How does an antibody hold a helical surface where greasy side chains lie among acidic ones? It has to cover the former without burying the latter unpaired. That is the problem posed by this site on the tail assembly chaperone from Emilbogenvirinae.

Target sequence: MGTSFESLVSRAQKRNKGKNRKPFVLEIQDDDPITIAYPDAVKSMEYEAATTVREQIRILAGADYPRLMDLFRGEDISVVQILLTEMWDQWNDDSHDVPGGKEV

Starting antibody Fv: VH: EVQLVESGGGLVQPGRSLRLSCAASGFTFRKHDMHWVRQVPGKGLEWVSGINQFGEFTGYVKSVKGRFTISRDNAKNSLYLQMNSLRAEDTALYYCVKGPLPPNPEKDGFSWGQGTLVTVSS VL: DIQMTQSPSTLSASVGDRVTITCRASQSIRRSLAWYQQKPGKAPKFLIYKASKLQRGTPSRFSGSGDGTEFSLTISSLQPDDFATYYCLEYLGLPWTFGQGTKVEIK

Structure prediction before any mutation:
Amino acid sequence: MGTSFESLVSRAQKRNKGKNRKPFVLEIQDDDPITIAYPDAVKSMEYEAATTVREQIRILAGADYPRLMDLFRGEDISVVQILLTEMWDQWNDDSHDVPGGKEV
Amino acid sequence: EVQLVESGGGLVQPGRSLRLSCAASGFTFRKHDMHWVRQVPGKGLEWVSGINQFGEFTGYVKSVKGRFTISRDNAKNSLYLQMNSLRAEDTALYYCVKGPLPPNPEKDGFSWGQGTLVTVSS
Amino acid sequence: DIQMTQSPSTLSASVGDRVTITCRASQSIRRSLAWYQQKPGKAPKFLIYKASKLQRGTPSRFSGSGDGTEFSLTISSLQPDDFATYYCLEYLGLPWTFGQGTKVEIK
Repeated sequence: MGTSFESLVSRAQKRNKGKNRKPFVLEIQDDDPITIAYPDAVKSMEYEAATTVREQIRILAGADYPRLMDLFRGEDISVVQILLTEMWDQWNDDSHDVPGGKEV
Repeated sequence: EVQLVESGGGLVQPGRSLRLSCAASGFTFRKHDMHWVRQVPGKGLEWVSGINQFGEFTGYVKSVKGRFTISRDNAKNSLYLQMNSLRAEDTALYYCVKGPLPPNPEKDGFSWGQGTLVTVSS
Repeated sequence: DIQMTQSPSTLSASVGDRVTITCRASQSIRRSLAWYQQKPGKAPKFLIYKASKLQRGTPSRFSGSGDGTEFSLTISSLQPDDFATYYCLEYLGLPWTFGQGTKVEIK
């Protein structure tokens, strides 16, 4: 009896329950927001292999990458670093109402 | 276990140079931004410099900009601080620090070594 | 640069008391806030990062909360070992900014 792919998906979903994996929404004044989805398994592996911040952004942003590059033009690099921090803070948040102590 | 071991401190005269090293183990060094933080005896912590995981971007506190250079060697799991034109005000215990900002969930928060003492005195 | 304002500067308390310390940031830092403890002559000890996540080894009586500009550290039942100075640290970007500290003293 082998392991089914669907069983793997179900068990992974159960393990990740409670994490805030909703798309990250970047609001832009007088323009449509940019919505960046939590990276799937393929994008996650590509992200781990990245060797530059620009590559990390391209992998996460996908089709919105050119629009993000236009927004960053003229801005300090800290804008990019803060965006990355906030996205991962959201996606790694699994304890909204309980102070500390949840991680083992 | 995360371990960060600083070295290279010592007693030097003003205007001279020192190079601090930090040997890292117990985590995937190349995936973490790294920092130097110092503490003047009897005072709180002061951030000195930081470098991103790829070595592309660096930052410095205003008082050391132009005199200190942070660098890293991801193949050797090592962080460095080249300190030139040292001043008495640079006297402090210098810590190598791993912050808690990986992309994936991590159980560990901040990690840091025991520090290496730099004394700048005539 | 971000300004961090910590209050109170000094707090007198008894063993068993519930103690709350606050930090306010001059602009949003989301959850990029840490708390550390330091006793005279001792190395600093980080307690909490990302506003509310306990460092490994931090007793469960410590908790942190906040998102944006207002943050608190709470000790649910003060123990003798908890008399120390507590600092917040914002680490969203560079440079990092430290609060000026809150000394927790025996009443």

All structures and binding changes here come from a prediction model, and none is measured. H: and L: mark the antibody's heavy and light chains, each numbered sequentially, and unprefixed residues belong to the target. Each design modifies the parent sequence, the best so far, and its substitutions are kept only if predicted binding improves.

## Design 1

Q: H:Pro102 grazes Asn92, and H:Glu106 has no stable partner. Is complex formation favoured or disfavoured by H:Pro102Leu/H:Glu106Arg?

A: Disfavoured, the model predicts. The antibody shifts, with H:Leu102 against Val53 and Gln81 and the arginine unengaged. H:Gln53 loses its hydrogen bond to Gln56 and H:Pro103 leaves Tyr47, which may outweigh the new packing.

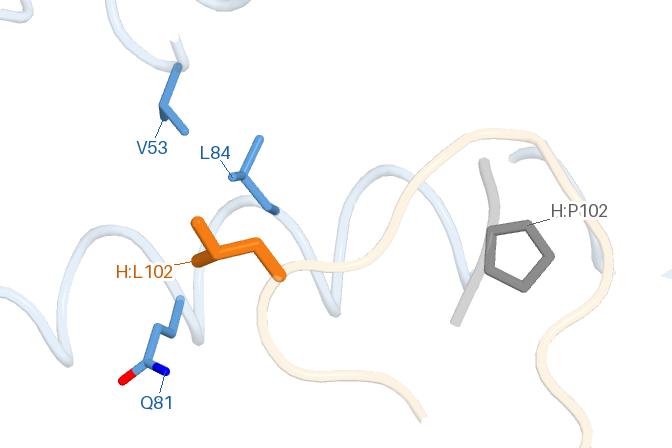
H:Pro102Leu near Val53, Gln81 and Leu84, with the old binder laid onto the new pose (old side chain gray, new orange, target blue). Dashes in these pictures mark polar contacts in a single prediction; the text counts only contacts that most of the models share.

## Design 2

Q: H:Glu56 touches Thr52 and hydrogen-bonds to the Val53 backbone, H:Phe57 covers Val53 and Ile77, H:Pro102 grazes Asn92, and L:Leu54 is unengaged. If H:Glu56Asn/H:Phe57Ile/H:Pro102Thr/L:Leu54Ser were the only difference from the parent sequence, would binding remain the same?

A: No, predicted binding decreases sharply. No reliable complex emerges to explain why, though shrinking two neighbouring CDR-H2 contacts is a plausible cause.

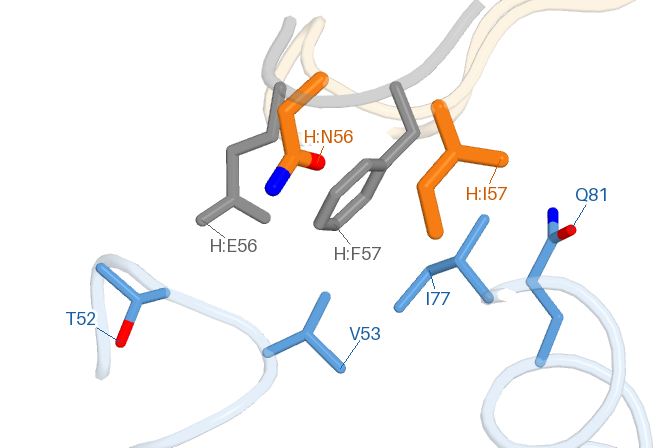
H:Phe57Ile/H:Glu56Asn near Thr52, Val53 and Ile77.

## Design 3

Q: H:Phe54 nestles against Ala50 through Val53 and Gln56. H:Asn52 skims Val53 and Gln81, L:Ser52 skims Pro99, and L:Leu54 has no partner. Is it true that H:Asn52Arg/H:Phe54Tyr/L:Ser52Tyr/L:Leu54Ser would leave binding unaffected?

A: No, computed binding drops steeply, and the antibody's placement becomes uncertain. A long arginine or an added hydroxyl may crowd the fit around Val53.

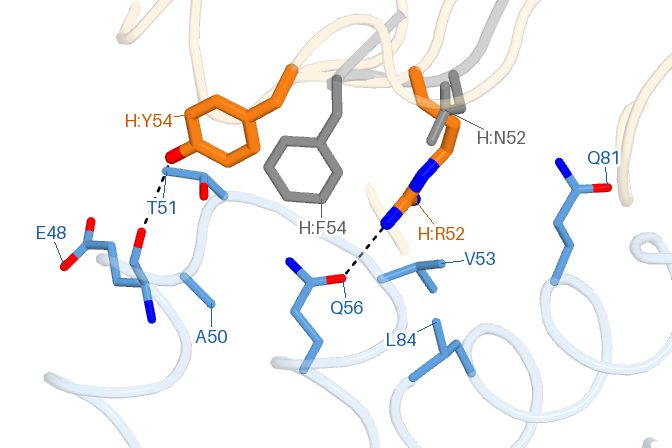
H:Phe54Tyr/H:Asn52Arg near Ala50, Val53, Gln56 and Gln81.

## Design 4

Q: H:Leu101 only brushes Thr85, and L:Gly93 makes no lasting contact. Is H:Leu101Asp/L:Gly93Thr something I'd regret ordering?

A: No, it improves predicted binding and becomes the parent sequence. L:Thr93 rests on Ile82, while H:Asp101 has no partner. The pose shifts, costing the bond from H:Gln53 to Gln56 and the contact of H:Pro103 with Tyr47. Threonine plausibly supplies packing that glycine cannot, although neither substitution is tested alone.

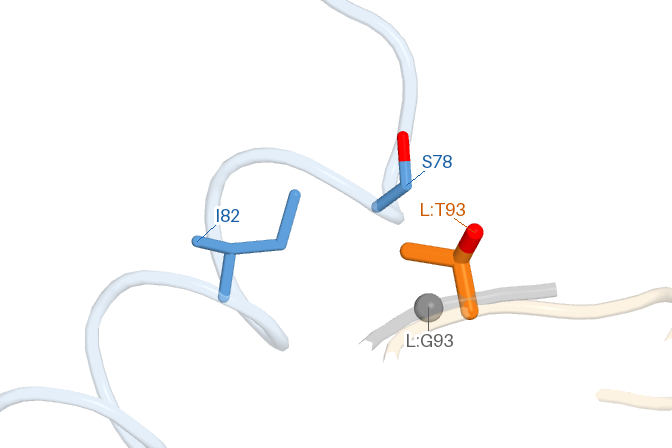
L:Gly93Thr beside Ser78 and Ile82.

## Design 5

Q: H:Lys31 forms a salt bridge with Glu48, which H:Arg30 brushes. H:Glu56 holds Thr52 and Val53, and L:Thr93 meets Ile82. Is H:Arg30Lys/H:Lys31Glu/H:Glu56Phe/L:Thr93Asn worth trying?

A: Probably not; binding is predicted to fall greatly, with no dependable structure. Reversing the lysine's charge likely repels Glu48, and a phenylalanine side chain cannot keep glutamate's hydrogen bond.

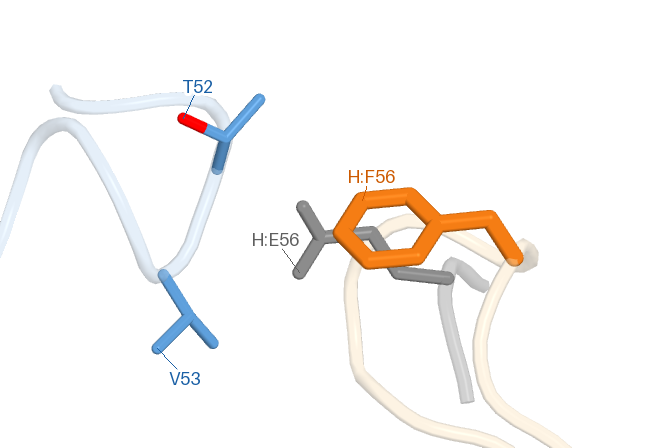
H:Glu56Phe near Thr52 and Val53, laid onto the parent's pose.

## Design 6

Q: H:Phe54 and H:Phe57 both press on Val53, while H:Glu106 is unengaged. Would H:Phe54Asn/H:Phe57Ile/H:Glu106Ser hurt the antibody's grip?

A: Yes, modelled binding weakens severely, and the complex cannot be placed with confidence. Removing both rings probably strips away much of the nonpolar cover around Val53.

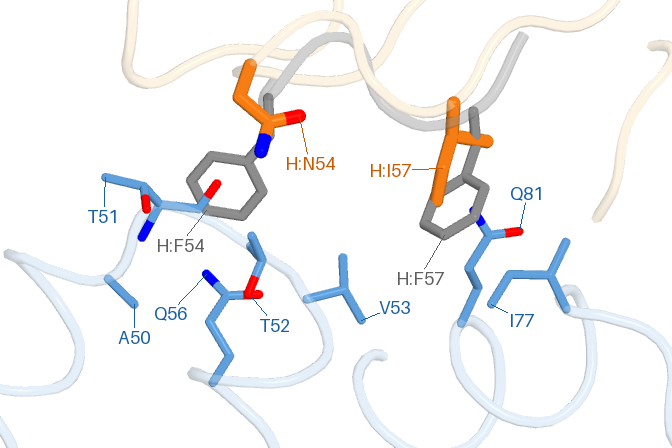
H:Phe54Asn/H:Phe57Ile near Val53, Gln56 and Ile77, laid onto the parent's pose.

## Design 7

Q: H:Glu56 bonds to the Val53 backbone, H:Pro103 lies against Trp88, and L:Thr93 against Ile82. Is complex formation favoured or disfavoured by H:Glu56Asp/H:Pro103Ser/L:Thr93Tyr?

A: Strongly disfavoured in the prediction, which offers no trustworthy pose. Serine may be a poor replacement for proline's ring against tryptophan, but three separate contacts change at once.

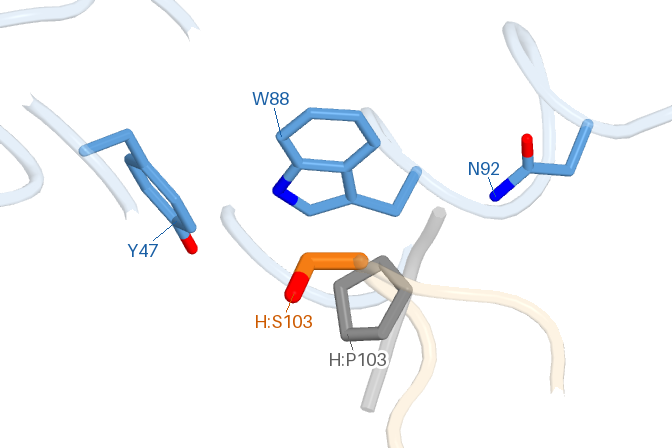
H:Pro103Ser near Tyr47, Trp88 and Asn92.

## Design 8

Q: Take those same three residues and add L:Ser32, which skims Thr85. With H:Glu56Asp/H:Pro103Lys/L:Ser32Gln/L:Thr93Gly as the only difference, would binding remain the same?

A: No, it is predicted to decrease greatly. Yet H:Asp56 keeps the backbone bond, H:Lys103 pairs with Glu48, and L:Gln32 hydrogen-bonds to Asp89. The pose shifts, H:Phe57 trades Val53 for Gln81, and L:Gly93 gives up Ile82. New polar contacts apparently fail to repay the lost nonpolar packing.

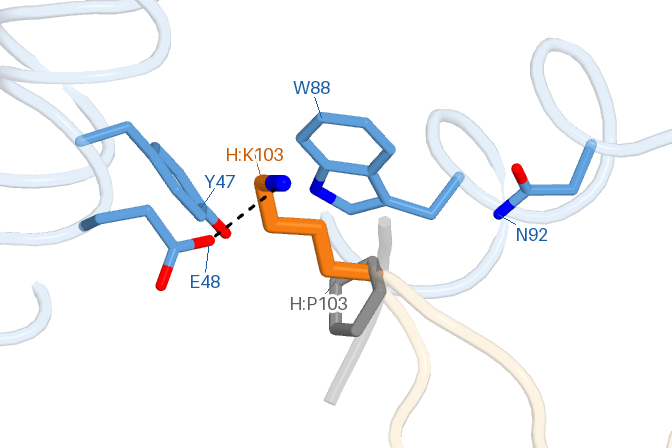
H:Pro103Lys near Tyr47, Glu48, Trp88 and Asn92.

## Design 9

Q: In the parent sequence, H:Pro102, H:Lys107 and L:Gln55 all lack stable target contacts. Is it true that H:Pro102Leu/H:Lys107Arg/L:Gln55Gly would leave binding unaffected?

A: No, predicted binding rises, and all three are carried forward. Only H:Leu102 engages the target, fitting against Leu84, Thr85 and Trp88 while its backbone bonds to Asn92. H:Pro103 also bonds to Asn92 and regains Tyr47, and H:Gln53 regains Gln56. The same leucine lands elsewhere in design 1, so its value probably depends on the surrounding sequence.

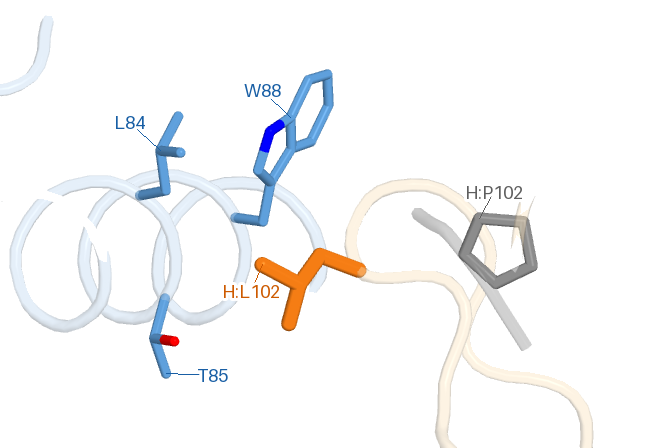
H:Pro102Leu beside Leu84, Thr85 and Trp88.

## Design 10

Q: H:Gly99, H:Glu106 and H:Gly109 sit in CDR-H3 without engaging the target. Would I regret ordering H:Gly99Ala/H:Glu106Arg/H:Gly109Leu?

A: Not really; computed binding is about unchanged, so the parent sequence stays. H:Arg106 gains a salt bridge to Asp94, but such a pair may barely repay the cost of displacing water.

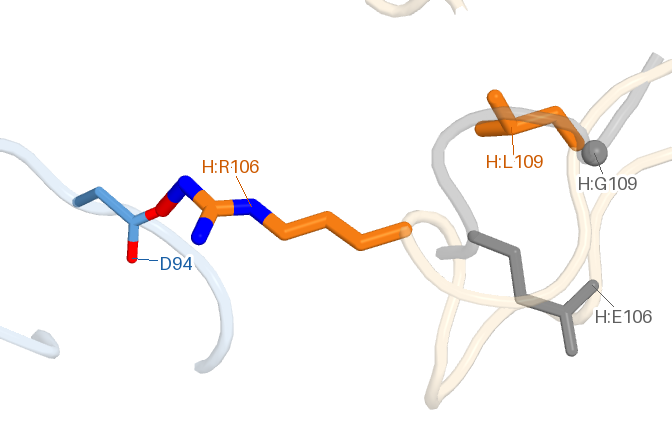
H:Glu106Arg/H:Gly109Leu shown with Asp94.

## Design 11

Q: H:Asn52 grazes Val53, and H:Leu102 sits among Leu84, Thr85 and Trp88. I'm thinking about H:Asn52Arg/H:Leu102Tyr. Worth it?

A: Probably not; a large fall in binding is predicted. H:Arg52 reaches Gln81, but H:Tyr102 makes only glancing contacts and loses the Asn92 bond. Tyrosine seems to fit poorly here, though the arginine, also present in design 3, may share the blame.

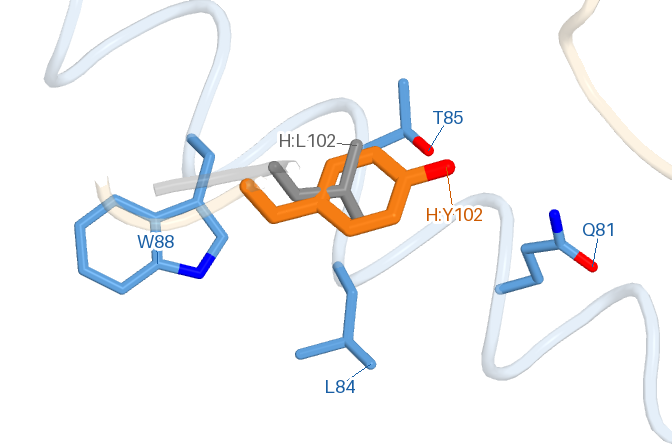
H:Leu102Tyr near Leu84, Thr85 and Trp88.

## Design 12

Q: H:Asn104 brushes Glu48, H:Pro105 rests on Asn92, H:Arg107 is unengaged, and L:Ser32 skims Thr85 and Asp89. Would H:Asn104Trp/H:Pro105Gln/H:Arg107Asp/L:Ser32Glu hurt the grip?

A: Yes, expected binding is much weaker. H:Trp104 finds Trp88, but H:Leu102 loses both Trp88 and Leu84, and H:Gln105 leaves Asn92. L:Glu32 also brings a negative charge close to Asp89. A disturbed loop and repulsion probably both contribute.

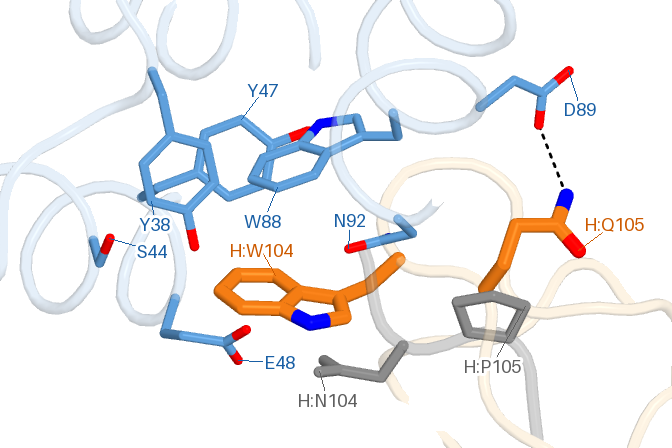
H:Asn104Trp/H:Pro105Gln near Glu48, Trp88 and Asn92.

## Design 13

Q: H:Leu102 and H:Pro103 share Trp88, L:Arg30 pairs with Glu86, and L:Leu92 covers Ile82 and Thr85. Is complex formation favoured or disfavoured by H:Leu102Phe/H:Pro103Arg/L:Arg30Gly/L:Leu92Phe?

A: Heavily disfavoured, according to the model. H:Arg103 gains a salt bridge to Glu48, but the one to Glu86 disappears. H:Phe102 retains only its backbone bond to Asn92, and L:Phe92 loses Thr85. Flat rings may follow this helix less well than branched leucines.

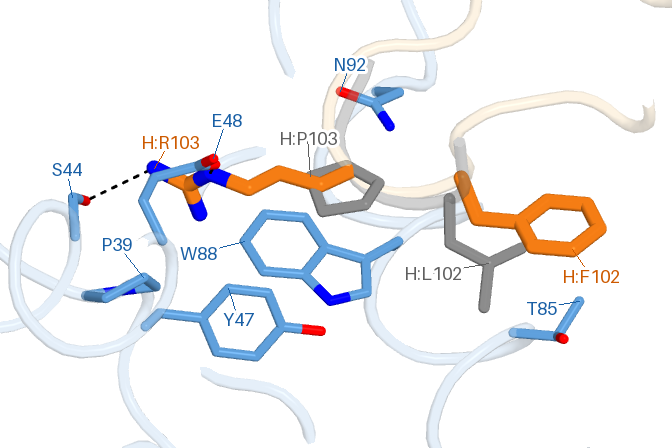
H:Pro103Arg/H:Leu102Phe near Tyr47, Glu48, Thr85 and Trp88.

## Design 14

Q: H:Gln53 hydrogen-bonds to Gln56, and H:Arg107 has no partner. If H:Gln53Lys/H:Arg107Lys were the only difference, would binding remain the same?

A: Yes, predicted binding stays about level, and the parent sequence is retained. H:Lys53 merely brushes Gln56, suggesting that the hydrogen bond contributes little.

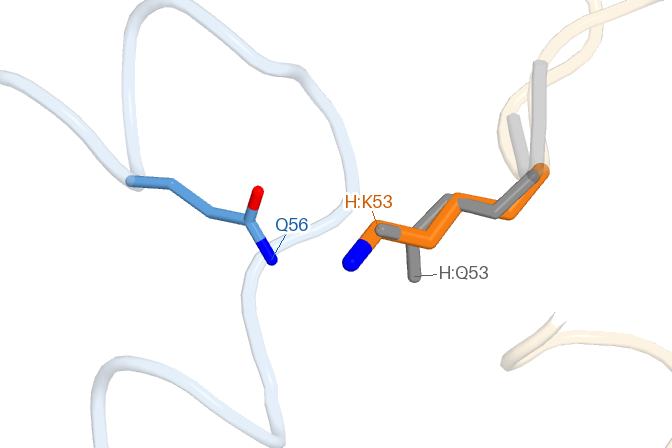
H:Gln53Lys beside Gln56.

## Design 15

Q: H:Gly99, H:Glu106, L:Ser52 and L:Pro95 make no lasting contact with the target. Is it true that H:Gly99Ala/H:Glu106Arg/L:Ser52Gly/L:Pro95Leu would leave binding unaffected?

A: No, modelled binding rises, making this the parent sequence. None of the new residues engages the target, but the L:Leu94 backbone now hydrogen-bonds to Gln81. Replacing the adjacent proline may let CDR-L3 adjust, although the contacts cannot assign the credit.

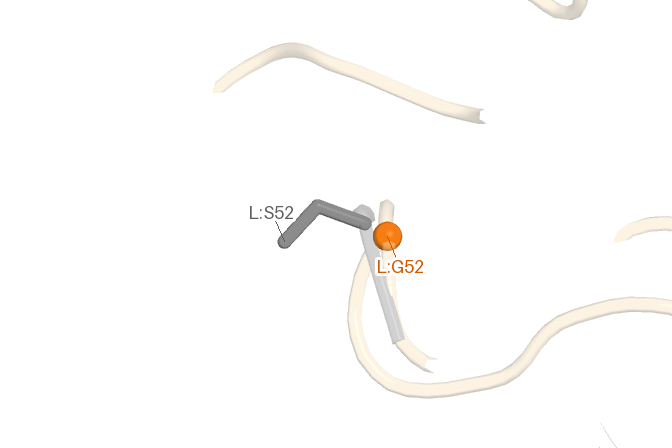
L:Ser52Gly, with no target residue near enough to draw.

## Design 16

Q: H:Glu56 holds Thr52 and Val53, H:Pro103 meets Tyr47, Trp88 and Asn92, and L:Arg31 is now unengaged. Is H:Glu56Thr/H:Pro103Trp/L:Arg31Leu worth a try?

A: Probably not; binding is predicted to fall. H:Trp103 spreads over Ser44, Tyr47, Glu48 and Trp88 but lacks the backbone bond to Asn92. H:Thr56 loses touch with the target, and L:Leu31 only grazes Asp89. The lost hydrogen bonds may outweigh the broader packing.

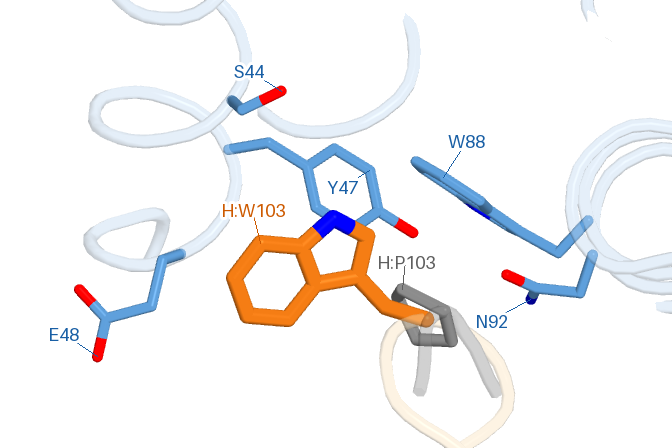
H:Pro103Trp near Ser44, Tyr47, Trp88 and Asn92.

## Design 17

Q: H:Phe57 covers Val53 and Ile77, while L:Arg31 has no stable partner. Would H:Phe57Trp/L:Arg31Phe hurt the grip?

A: No, binding is expected to hold steady, and the parent sequence stays. H:Trp57 covers the same two residues and L:Phe31 remains unengaged, so this nonpolar patch seems to accept either ring.

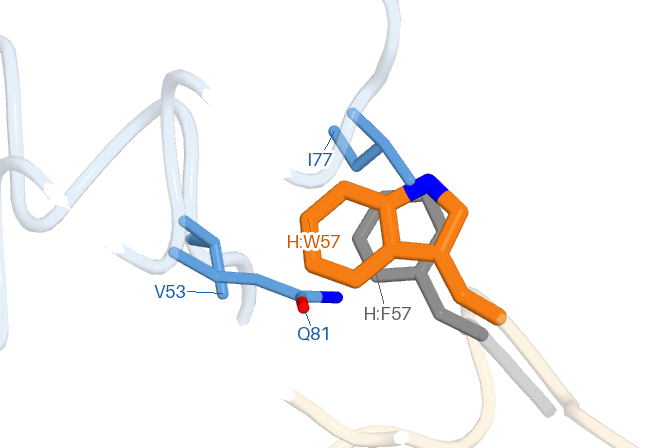
H:Phe57Trp near Val53, Ile77 and Gln81.

## Design 18

Q: H:Asn52 grazes Val53, L:Ser32 skims Thr85 and Asp89, and L:Lys50 forms a salt bridge with Asp89. Is complex formation favoured or disfavoured by H:Asn52Ser/L:Ser32His/L:Lys50His?

A: Strongly disfavoured in the model. H:Ser52 makes no contact. Both histidines touch Asp89, and L:His32 hydrogen-bonds to it, but the salt bridge is gone. Histidine, mostly uncharged at neutral pH, is probably a poor stand-in for lysine.

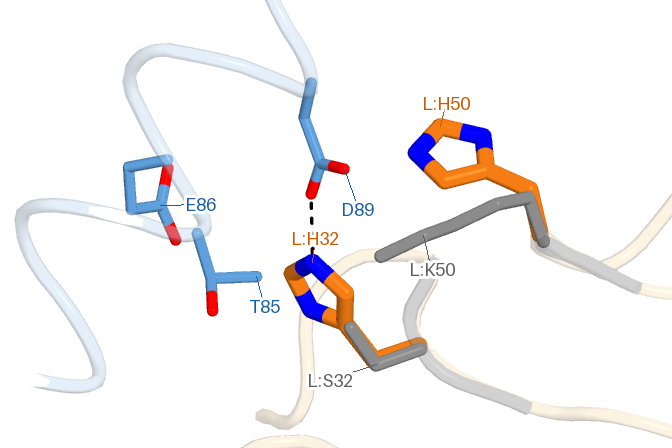
L:Ser32His/L:Lys50His near Thr85, Glu86 and Asp89.

## What this target wants

Design 15, which inherits the substitutions of designs 4 and 9, is the best overall and is predicted to bind far better than the start.

Final sequence: VH: EVQLVESGGGLVQPGRSLRLSCAASGFTFRKHDMHWVRQVPGKGLEWVSGINQFGEFTGYVKSVKGRFTISRDNAKNSLYLQMNSLRAEDTALYYCVKAPDLPNPRRDGFSWGQGTLVTVSS VL: DIQMTQSPSTLSASVGDRVTITCRASQSIRRSLAWYQQKPGKAPKFLIYKAGKLGRGTPSRFSGSGDGTEFSLTISSLQPDDFATYYCLEYLTLLWTFGQGTKVEIK

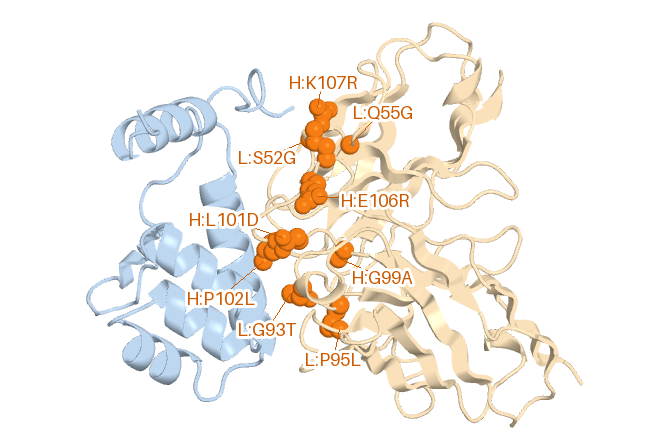
The final complex, with the target pale blue, the binder pale orange and side chains that differ from the start as orange spheres.

The predictions favour covering two nonpolar patches in different ways. Around Val53 and Ile77, they favour aromatic rings: H:Phe54, and phenylalanine or tryptophan at H:57. Along the helix from Ile82 to Trp88, they favour branched or compact side chains: H:Leu102, H:Pro103, L:Leu92 and L:Thr93. Around this packing, H:Lys31 and L:Lys50 supply positive charges for Glu48 and Asp89, H:Glu56 reaches the Val53 backbone, and the antibody's own backbone bonds to Gln81 and Asn92.

Because the substitutions come in groups, each preference is an inference. Still, the predictions argue against stripping the CDR-H2 rings, putting aromatics at H:102, replacing H:Pro103, placing acids at H:31 or L:32, and trading close packing for an extra salt bridge.